# Substitutions in a minibinder against a Burkholderiales thioredoxin domain-containing protein

The target is a thioredoxin domain-containing protein from Burkholderiales.

Target sequence: MLSLCAPLAAALEIVPFSAEALAQAQRADAPIALHFHSKSCGTCRLQAKAFEAMRADTGLALTLLVVDFDEDRETSRAFRVMAPGALIVLRGSVERARLLGVVEPERLRAALRSAL

Starting binder: DEEEQKKLFKRILKKMIESDIEILKEFKSNDSDNFDKLFHKKSQLFDEEIDKAKVKPEKFDILQDYRFAFWQLLKKIKKRKRRRKRRRKRRRKR

Predicted starting complex, target first:
Amino acid sequence: MLSLCAPLAAALEIVPFSAEALAQAQRADAPIALHFHSKSCGTCRLQAKAFEAMRADTGLALTLLVVDFDEDRETSRAFRVMAPGALIVLRGSVERARLLGVVEPERLRAALRSAL
Amino acid sequence: DEEEQKKLFKRILKKMIESDIEILKEFKSNDSDNFDKLFHKKSQLFDEEIDKAKVKPEKFDILQDYRFAFWQLLKKIKKRKRRRKRRRKRRRKR
Repeated sequence: MLSLCAPLAAALEIVPFSAEALAQAQRADAPIALHFHSKSCGTCRLQAKAFEAMRADTGLALTLLVVDFDEDRETSRAFRVMAPGALIVLRGSVERARLLGVVEPERLRAALRSAL
Repeated sequence: DEEEQKKLFKRILKKMIESDIEILKEFKSNDSDNFDKLFHKKSQLFDEEIDKAKVKPEKFDILQDYRFAFWQLLKKIKKRKRRRKRRRKRRRKR
């Protein structure tokens, strides 16, 4: 690195799911969320749009891991997810919220805040 | 215990199959954008029922695999409908 990249610790980070990222958050007792997404899911697209807008909210300091529901059956099984459009919010290993099919930004935001 | 778990599993599976038939009937109307909402509403009811019944993990895995397979079917149907809609639109312009 030519220079230090300033970390964006104060804002919502939206990244693809990785077992390493999840395990790291669990070990650190850190807030983290999972969004189970499918390109074939209209609800998922509305949810993703709401999450993208939440990047501007400096009070949502957590990572949102986007799980490919169509290809990653192992993660869906581990979290007992039966449908795309699920949002699971964790603090470390403790589940703080579980929403299915919710698109309203304020409800999604409240769920994310439950882990902070 | 084992007999009660078997009865609960069969009841939940029957409700899932009945729900799937209802969702497929909705697709006949060509209003495909509403199937996500109906699928999610029914899935939430099943989650609540499964949790209340304390369904054993191996039975839950079977129900989950069934739901995933049905979701894959819905994706195929949705893709097929989009393709047919585009073909009809082209034929009417001619």

All structures and outcomes here are computed predictions, with nothing measured in the lab.

## Phe68 to Glu

The first mutant changes binder Phe68 to Glu, removing a ring on helix 3 that rests against target Phe69 and Arg73. It ranks worse than the starting design, which remains the running best. Glu68 forms salt bridges with target Arg73 and Arg77 but loses Phe69, so charge pairing apparently cannot replace the aromatic packing here.

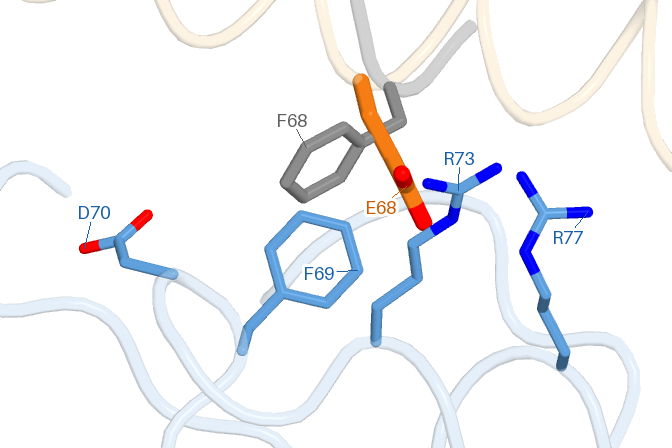
Phe68 to Glu, with the old side chain gray, the new one orange, and target Phe69, Asp70, Arg73 and Arg77 blue. Dashes in these pictures mark polar contacts in a single prediction; the text goes by what most predictions agree on, which may be fewer bonds.

## Arg67 to Met

Binder Arg67, which lies against target Met82, becomes Met. The ranking is essentially unchanged, and the substitution is dropped. Met67 touches the same residue, suggesting that this contact needs a long side chain more than a charge.

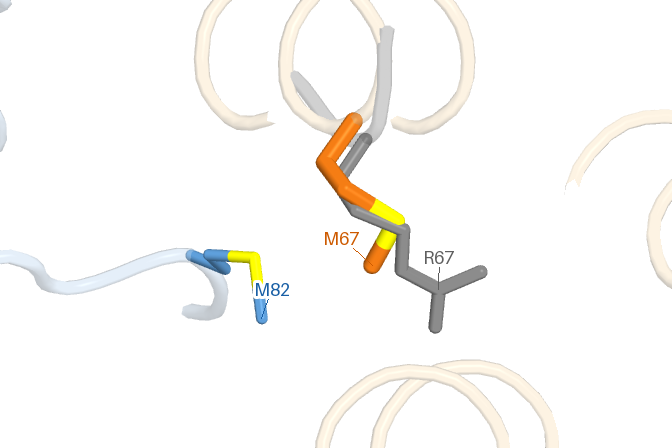
Arg67 to Met, beside target Met82.

## Phe68 to Ile and Lys75 to His

Binder Phe68, next to target Phe69 and Arg73, becomes Ile, while Lys75, which touches target Ser40 and forms a salt bridge with Asp70, becomes His. The pair is predicted to destabilize the complex and is discarded. Ile68 keeps only Phe69, and His75 hydrogen-bonds to Ser40 but loses Asp70. Either loss could be responsible.

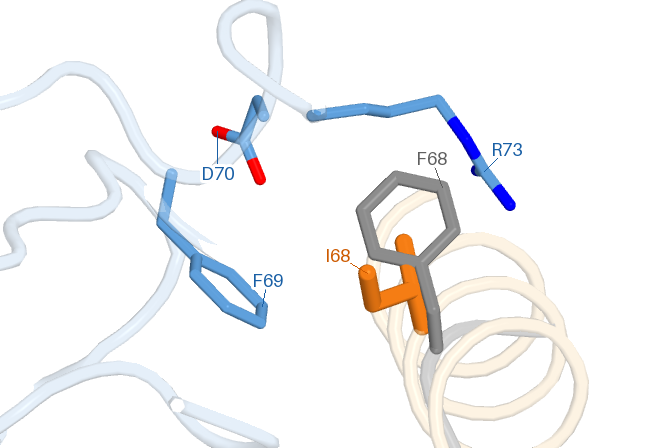
Phe68 to Ile, with target Phe69, Asp70 and Arg73.

## Gln64 to Phe

Binder Gln64 hydrogen-bonds to the target backbone at Ser76 and Val81 and touches Arg77 and Met82. Changing it to Phe is predicted to stabilize the complex, making this mutant the running best. The ring sits against target Arg73, Ser76, Arg77 and Met82, and binder Asp61 gains a salt bridge to Arg77. Covering the methionine and the arginines' hydrocarbon stems probably outweighs the lost hydrogen bonds.

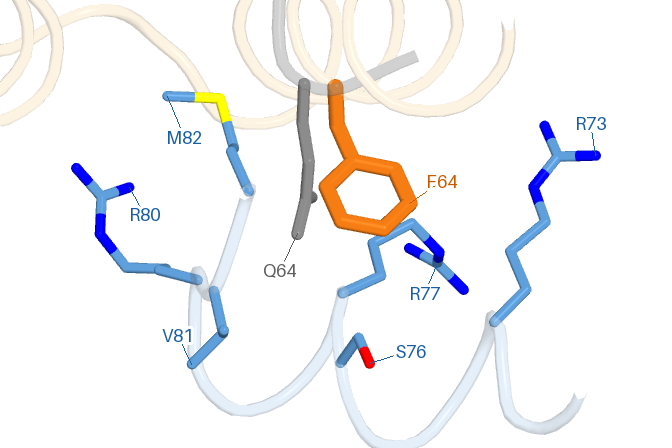
Gln64 to Phe, among target Arg73, Ser76, Arg77, Val81 and Met82.

## Trp71 to Phe

Binder Trp71 spans target Ser38, Ser40, Cys41, Phe69 and Pro84 and hydrogen-bonds to Asp70. With Phe in its place the mutant ranks worse, so Trp stays. The smaller ring reaches only Ser38, Phe69 and Pro84. Both the breadth of the indole and its hydrogen-bond donor are likely useful.

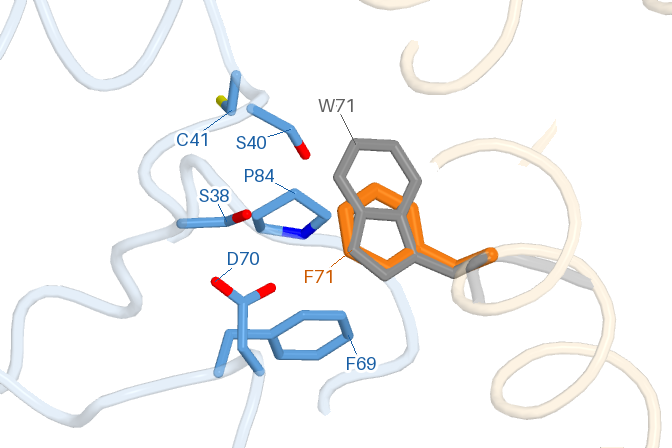
Trp71 to Phe, with target Ser38, Ser40, Cys41, Phe69, Asp70 and Pro84.

## Ser43 to Tyr

On binder helix 2, Ser43 grazes target Met82, Ala83 and Leu100. Replacing it with Tyr is predicted to destabilize the complex, so Ser is retained. Tyr43 finds no lasting contact, and binder Met16 loses target Met82, although binder Asp36 gains contacts. The ring may be too bulky for this space.

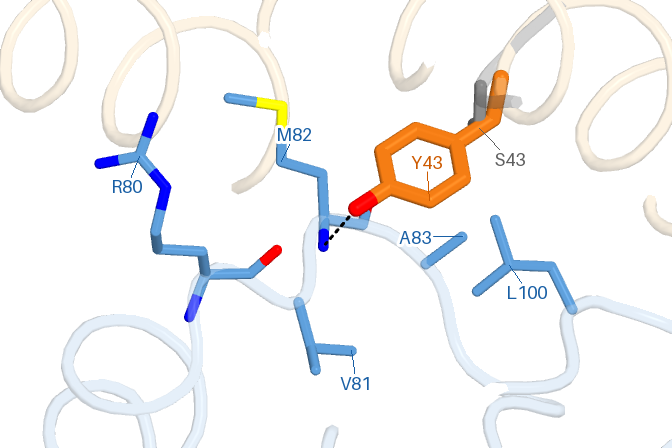
Ser43 to Tyr, near target Met82, Ala83 and Leu100.

## Phe39 to Lys

Binder Phe39, which covers target Ala83, becomes Lys. This mutant ranks far worse and is set aside. Lys39 only brushes target Ser40, while binder Trp71 loses both Ser40 and its hydrogen bond to target Asp70. Placing a charge over a nonpolar patch probably disturbs how the whole binder sits.

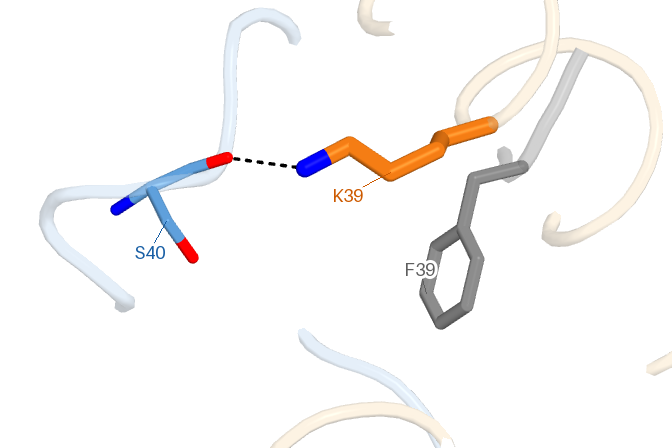
Phe39 to Lys, with the old binder laid onto the new pose and target Ser40 drawn.

## His40 to Ile and Val55 to Leu

Binder His40, which touches target Thr43, Leu100 and Gly101 and hydrogen-bonds to the Pro84 backbone, becomes Ile. Val55, in a binder loop without steady target contact, becomes Leu. The mutant ranks better, and both substitutions join Phe64 in the running best.

Ile40 nestles against target Thr43, Pro84 and Leu100, while Leu55 stays off the interface. Binder Phe39 now reaches Pro84, and binder Asp36 adds contacts with target Cys41 and Thr43. Improved nonpolar packing around Ile40 is plausible, but neither substitution is tested alone.

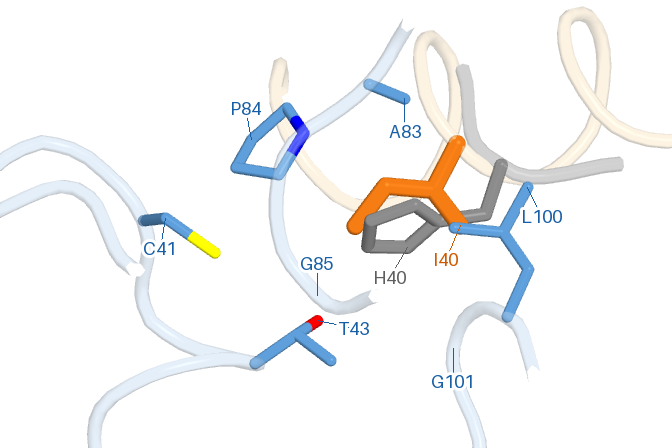
His40 to Ile, with target Thr43, Pro84, Leu100 and Gly101.

## Phe35 to Ile and Phe60 to Glu

Binder Phe35, in glancing contact with target Ser40, becomes Ile, and Phe60, which lies on target Arg80 and Met82, becomes Glu. Together they rank worse and are dropped. Ile35 has no steady partner, and Glu60 forms a salt bridge with Arg80 but leaves Met82, as does binder Met16. Uncovering Met82 may be the cost, though Ile35 could contribute.

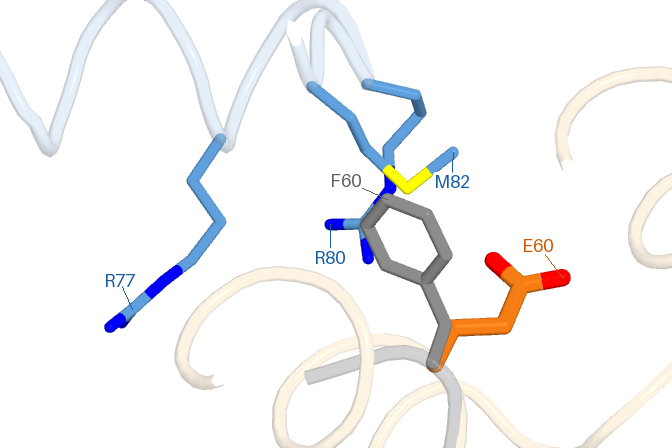
Phe60 to Glu, with target Arg77, Arg80 and Met82.

## Phe9 to Met and Leu45 to Glu

This mutant changes binder Phe9 to Met and Leu45 to Glu, at positions with no regular target contact. Predicted stability is about the same, and the running best stands. Neither new residue engages the target, which likely explains the indifference.

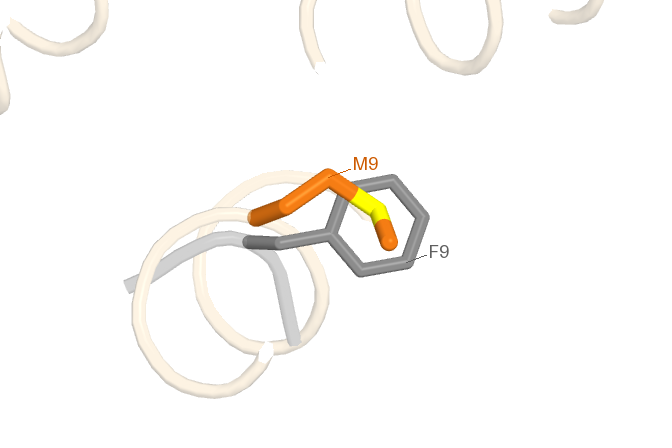
Phe9 to Met, with no target residue close enough to draw.

## Asp36 to Ser

Binder Asp36 touches target Cys41 and hydrogen-bonds to the Gly42 and Thr43 backbone and the Thr43 side chain. Changing it to Ser leaves the ranking level, so Asp stays. Ser36 keeps only the Cys41 contact, suggesting that those hydrogen bonds add little net benefit, perhaps because water can replace them.

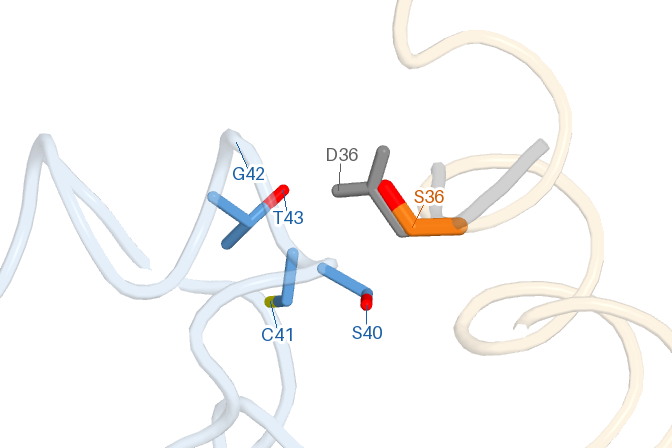
Asp36 to Ser, beside target Ser40, Cys41, Gly42 and Thr43.

## Gln44 to Ala and Lys56 to Ser

Binder Gln44, which touches target Leu100 and hydrogen-bonds to its backbone, becomes Ala. Lys56, a binder loop residue off the interface, becomes Ser. The predicted effect is neutral, and neither is kept. Ala44 merely skims Leu100 and Ser56 has no partner, so this hydrogen bond also looks dispensable.

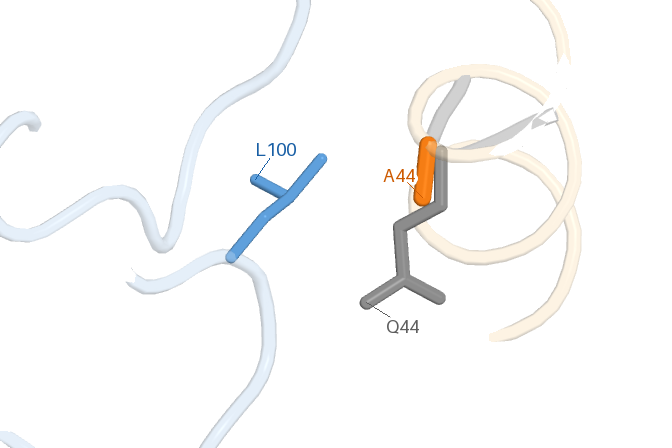
Gln44 to Ala, next to target Leu100.

## Asp47 to Tyr and Pro57 to Asp

Binder Asp47, lightly touching target Met82 and Leu100, becomes Tyr, and binder Pro57, without a steady partner, becomes Asp. The mutant ranks about the same and is not carried forward. Tyr47 meets and hydrogen-bonds to target Arg98, and Asp57 pairs with target Arg80, while binder Gln44 loses its hydrogen bond. The new contacts may be too exposed to add much.

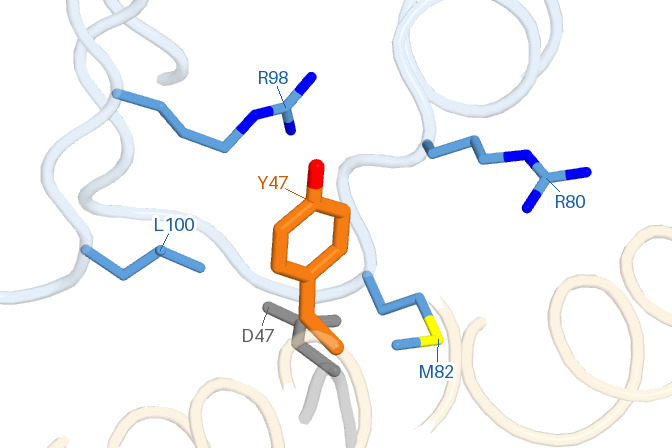
Asp47 to Tyr, with target Arg80, Met82, Arg98 and Leu100.

## Ser43 to Ala

Binder Ser43, just within reach of target Met82, Ala83 and Leu100, now becomes Ala. The ranking hardly moves, and Ser remains. Ala43 makes the same light contacts. Alongside the Tyr result, this suggests that small size matters here more than the hydroxyl.

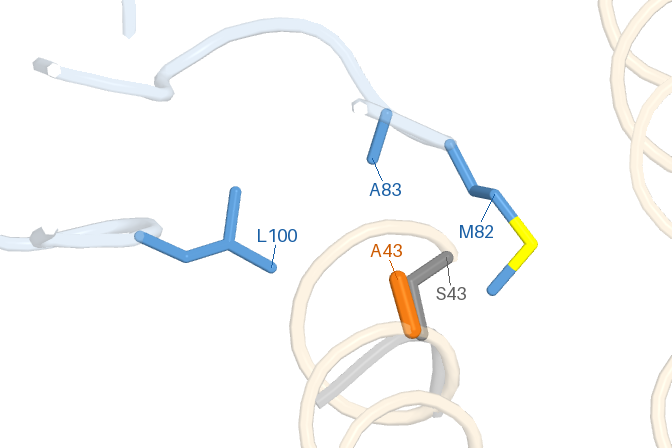
Ser43 to Ala, near target Met82, Ala83 and Leu100.

## Asp47 to Glu and Leu63 to Glu

Binder Asp47, which grazes target Met82 and Leu100, and binder Leu63, which has no steady target contact, both become Glu. The pair is predicted to destabilize the complex greatly and is discarded. Glu47 reaches Met82 and Glu63 stays off the target, but binder Met16 and Phe60 both lose Met82. A charge at position 63 might disrupt the binder's own helix packing, though the effects cannot be separated.

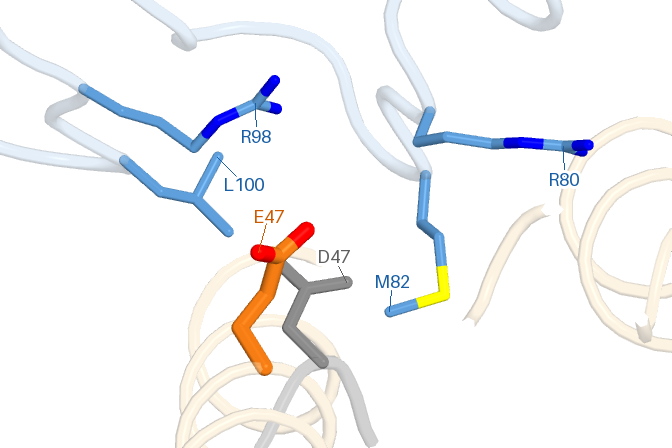
Asp47 to Glu, with target Arg80, Met82, Arg98 and Leu100.

## Ser43 to Pro and Leu63 to Trp

Binder Ser43, bordering target Met82, Ala83 and Leu100, becomes Pro, and binder Leu63, off the interface, becomes Trp. The mutant ranks far worse and is dropped. Both new residues only brush the target, and binder Met16 and Ile50 lose Met82. Proline may distort helix 2, or Trp may crowd the space between the helices.

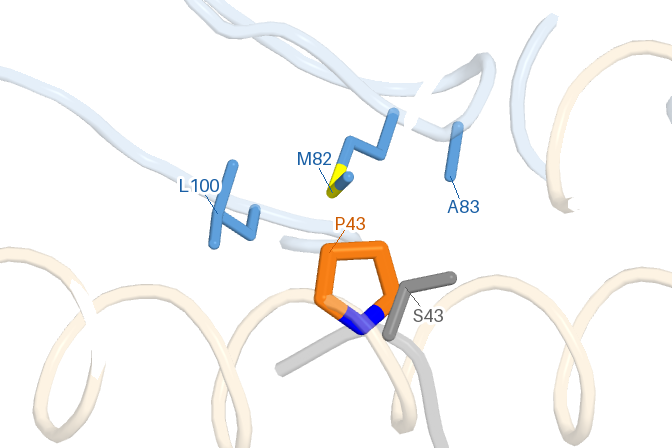
Ser43 to Pro, near target Met82, Ala83 and Leu100.

## What this target wants from a binder

The overall best design carries His40 to Ile, Val55 to Leu and Gln64 to Phe. It ranks far better than the start and has a confidently predicted interface.

Final binder: DEEEQKKLFKRILKKMIESDIEILKEFKSNDSDNFDKLFIKKSQLFDEEIDKAKLKPEKFDILFDYRFAFWQLLKKIKKRKRRRKRRRKRRRKR

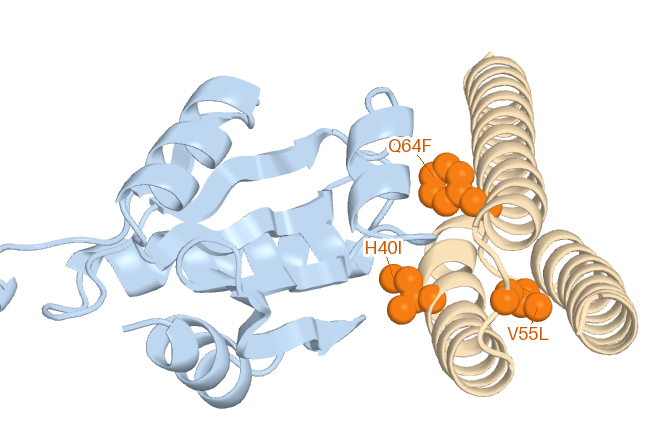
The final complex, with the target pale blue, the binder pale orange, and side chains that differ from the start as orange spheres.

The predictions favor nonpolar cover for target Met82, Ala83 and Pro84. Binder Met16, Ile50, Phe60 and Phe64 surround the methionine, while Phe39 and Ile40 cover the alanine and proline. Along binder helix 3, they favor aromatic rings at 64 and 68, against the target's arginines and Phe69, and the broad, hydrogen-bonding Trp at 71. Salt bridges from binder Asp61, Asp65 and Lys75 accompany this packing.

Binder position 43 appears best kept small, while 36, 44 and 67 tolerate the substitutions tried. The predictions disfavor trading an interface ring for a charge, even when a salt bridge results. With less certainty, since the evidence comes from paired substitutions, they also argue against replacing binder Leu63 or putting proline into helix 2.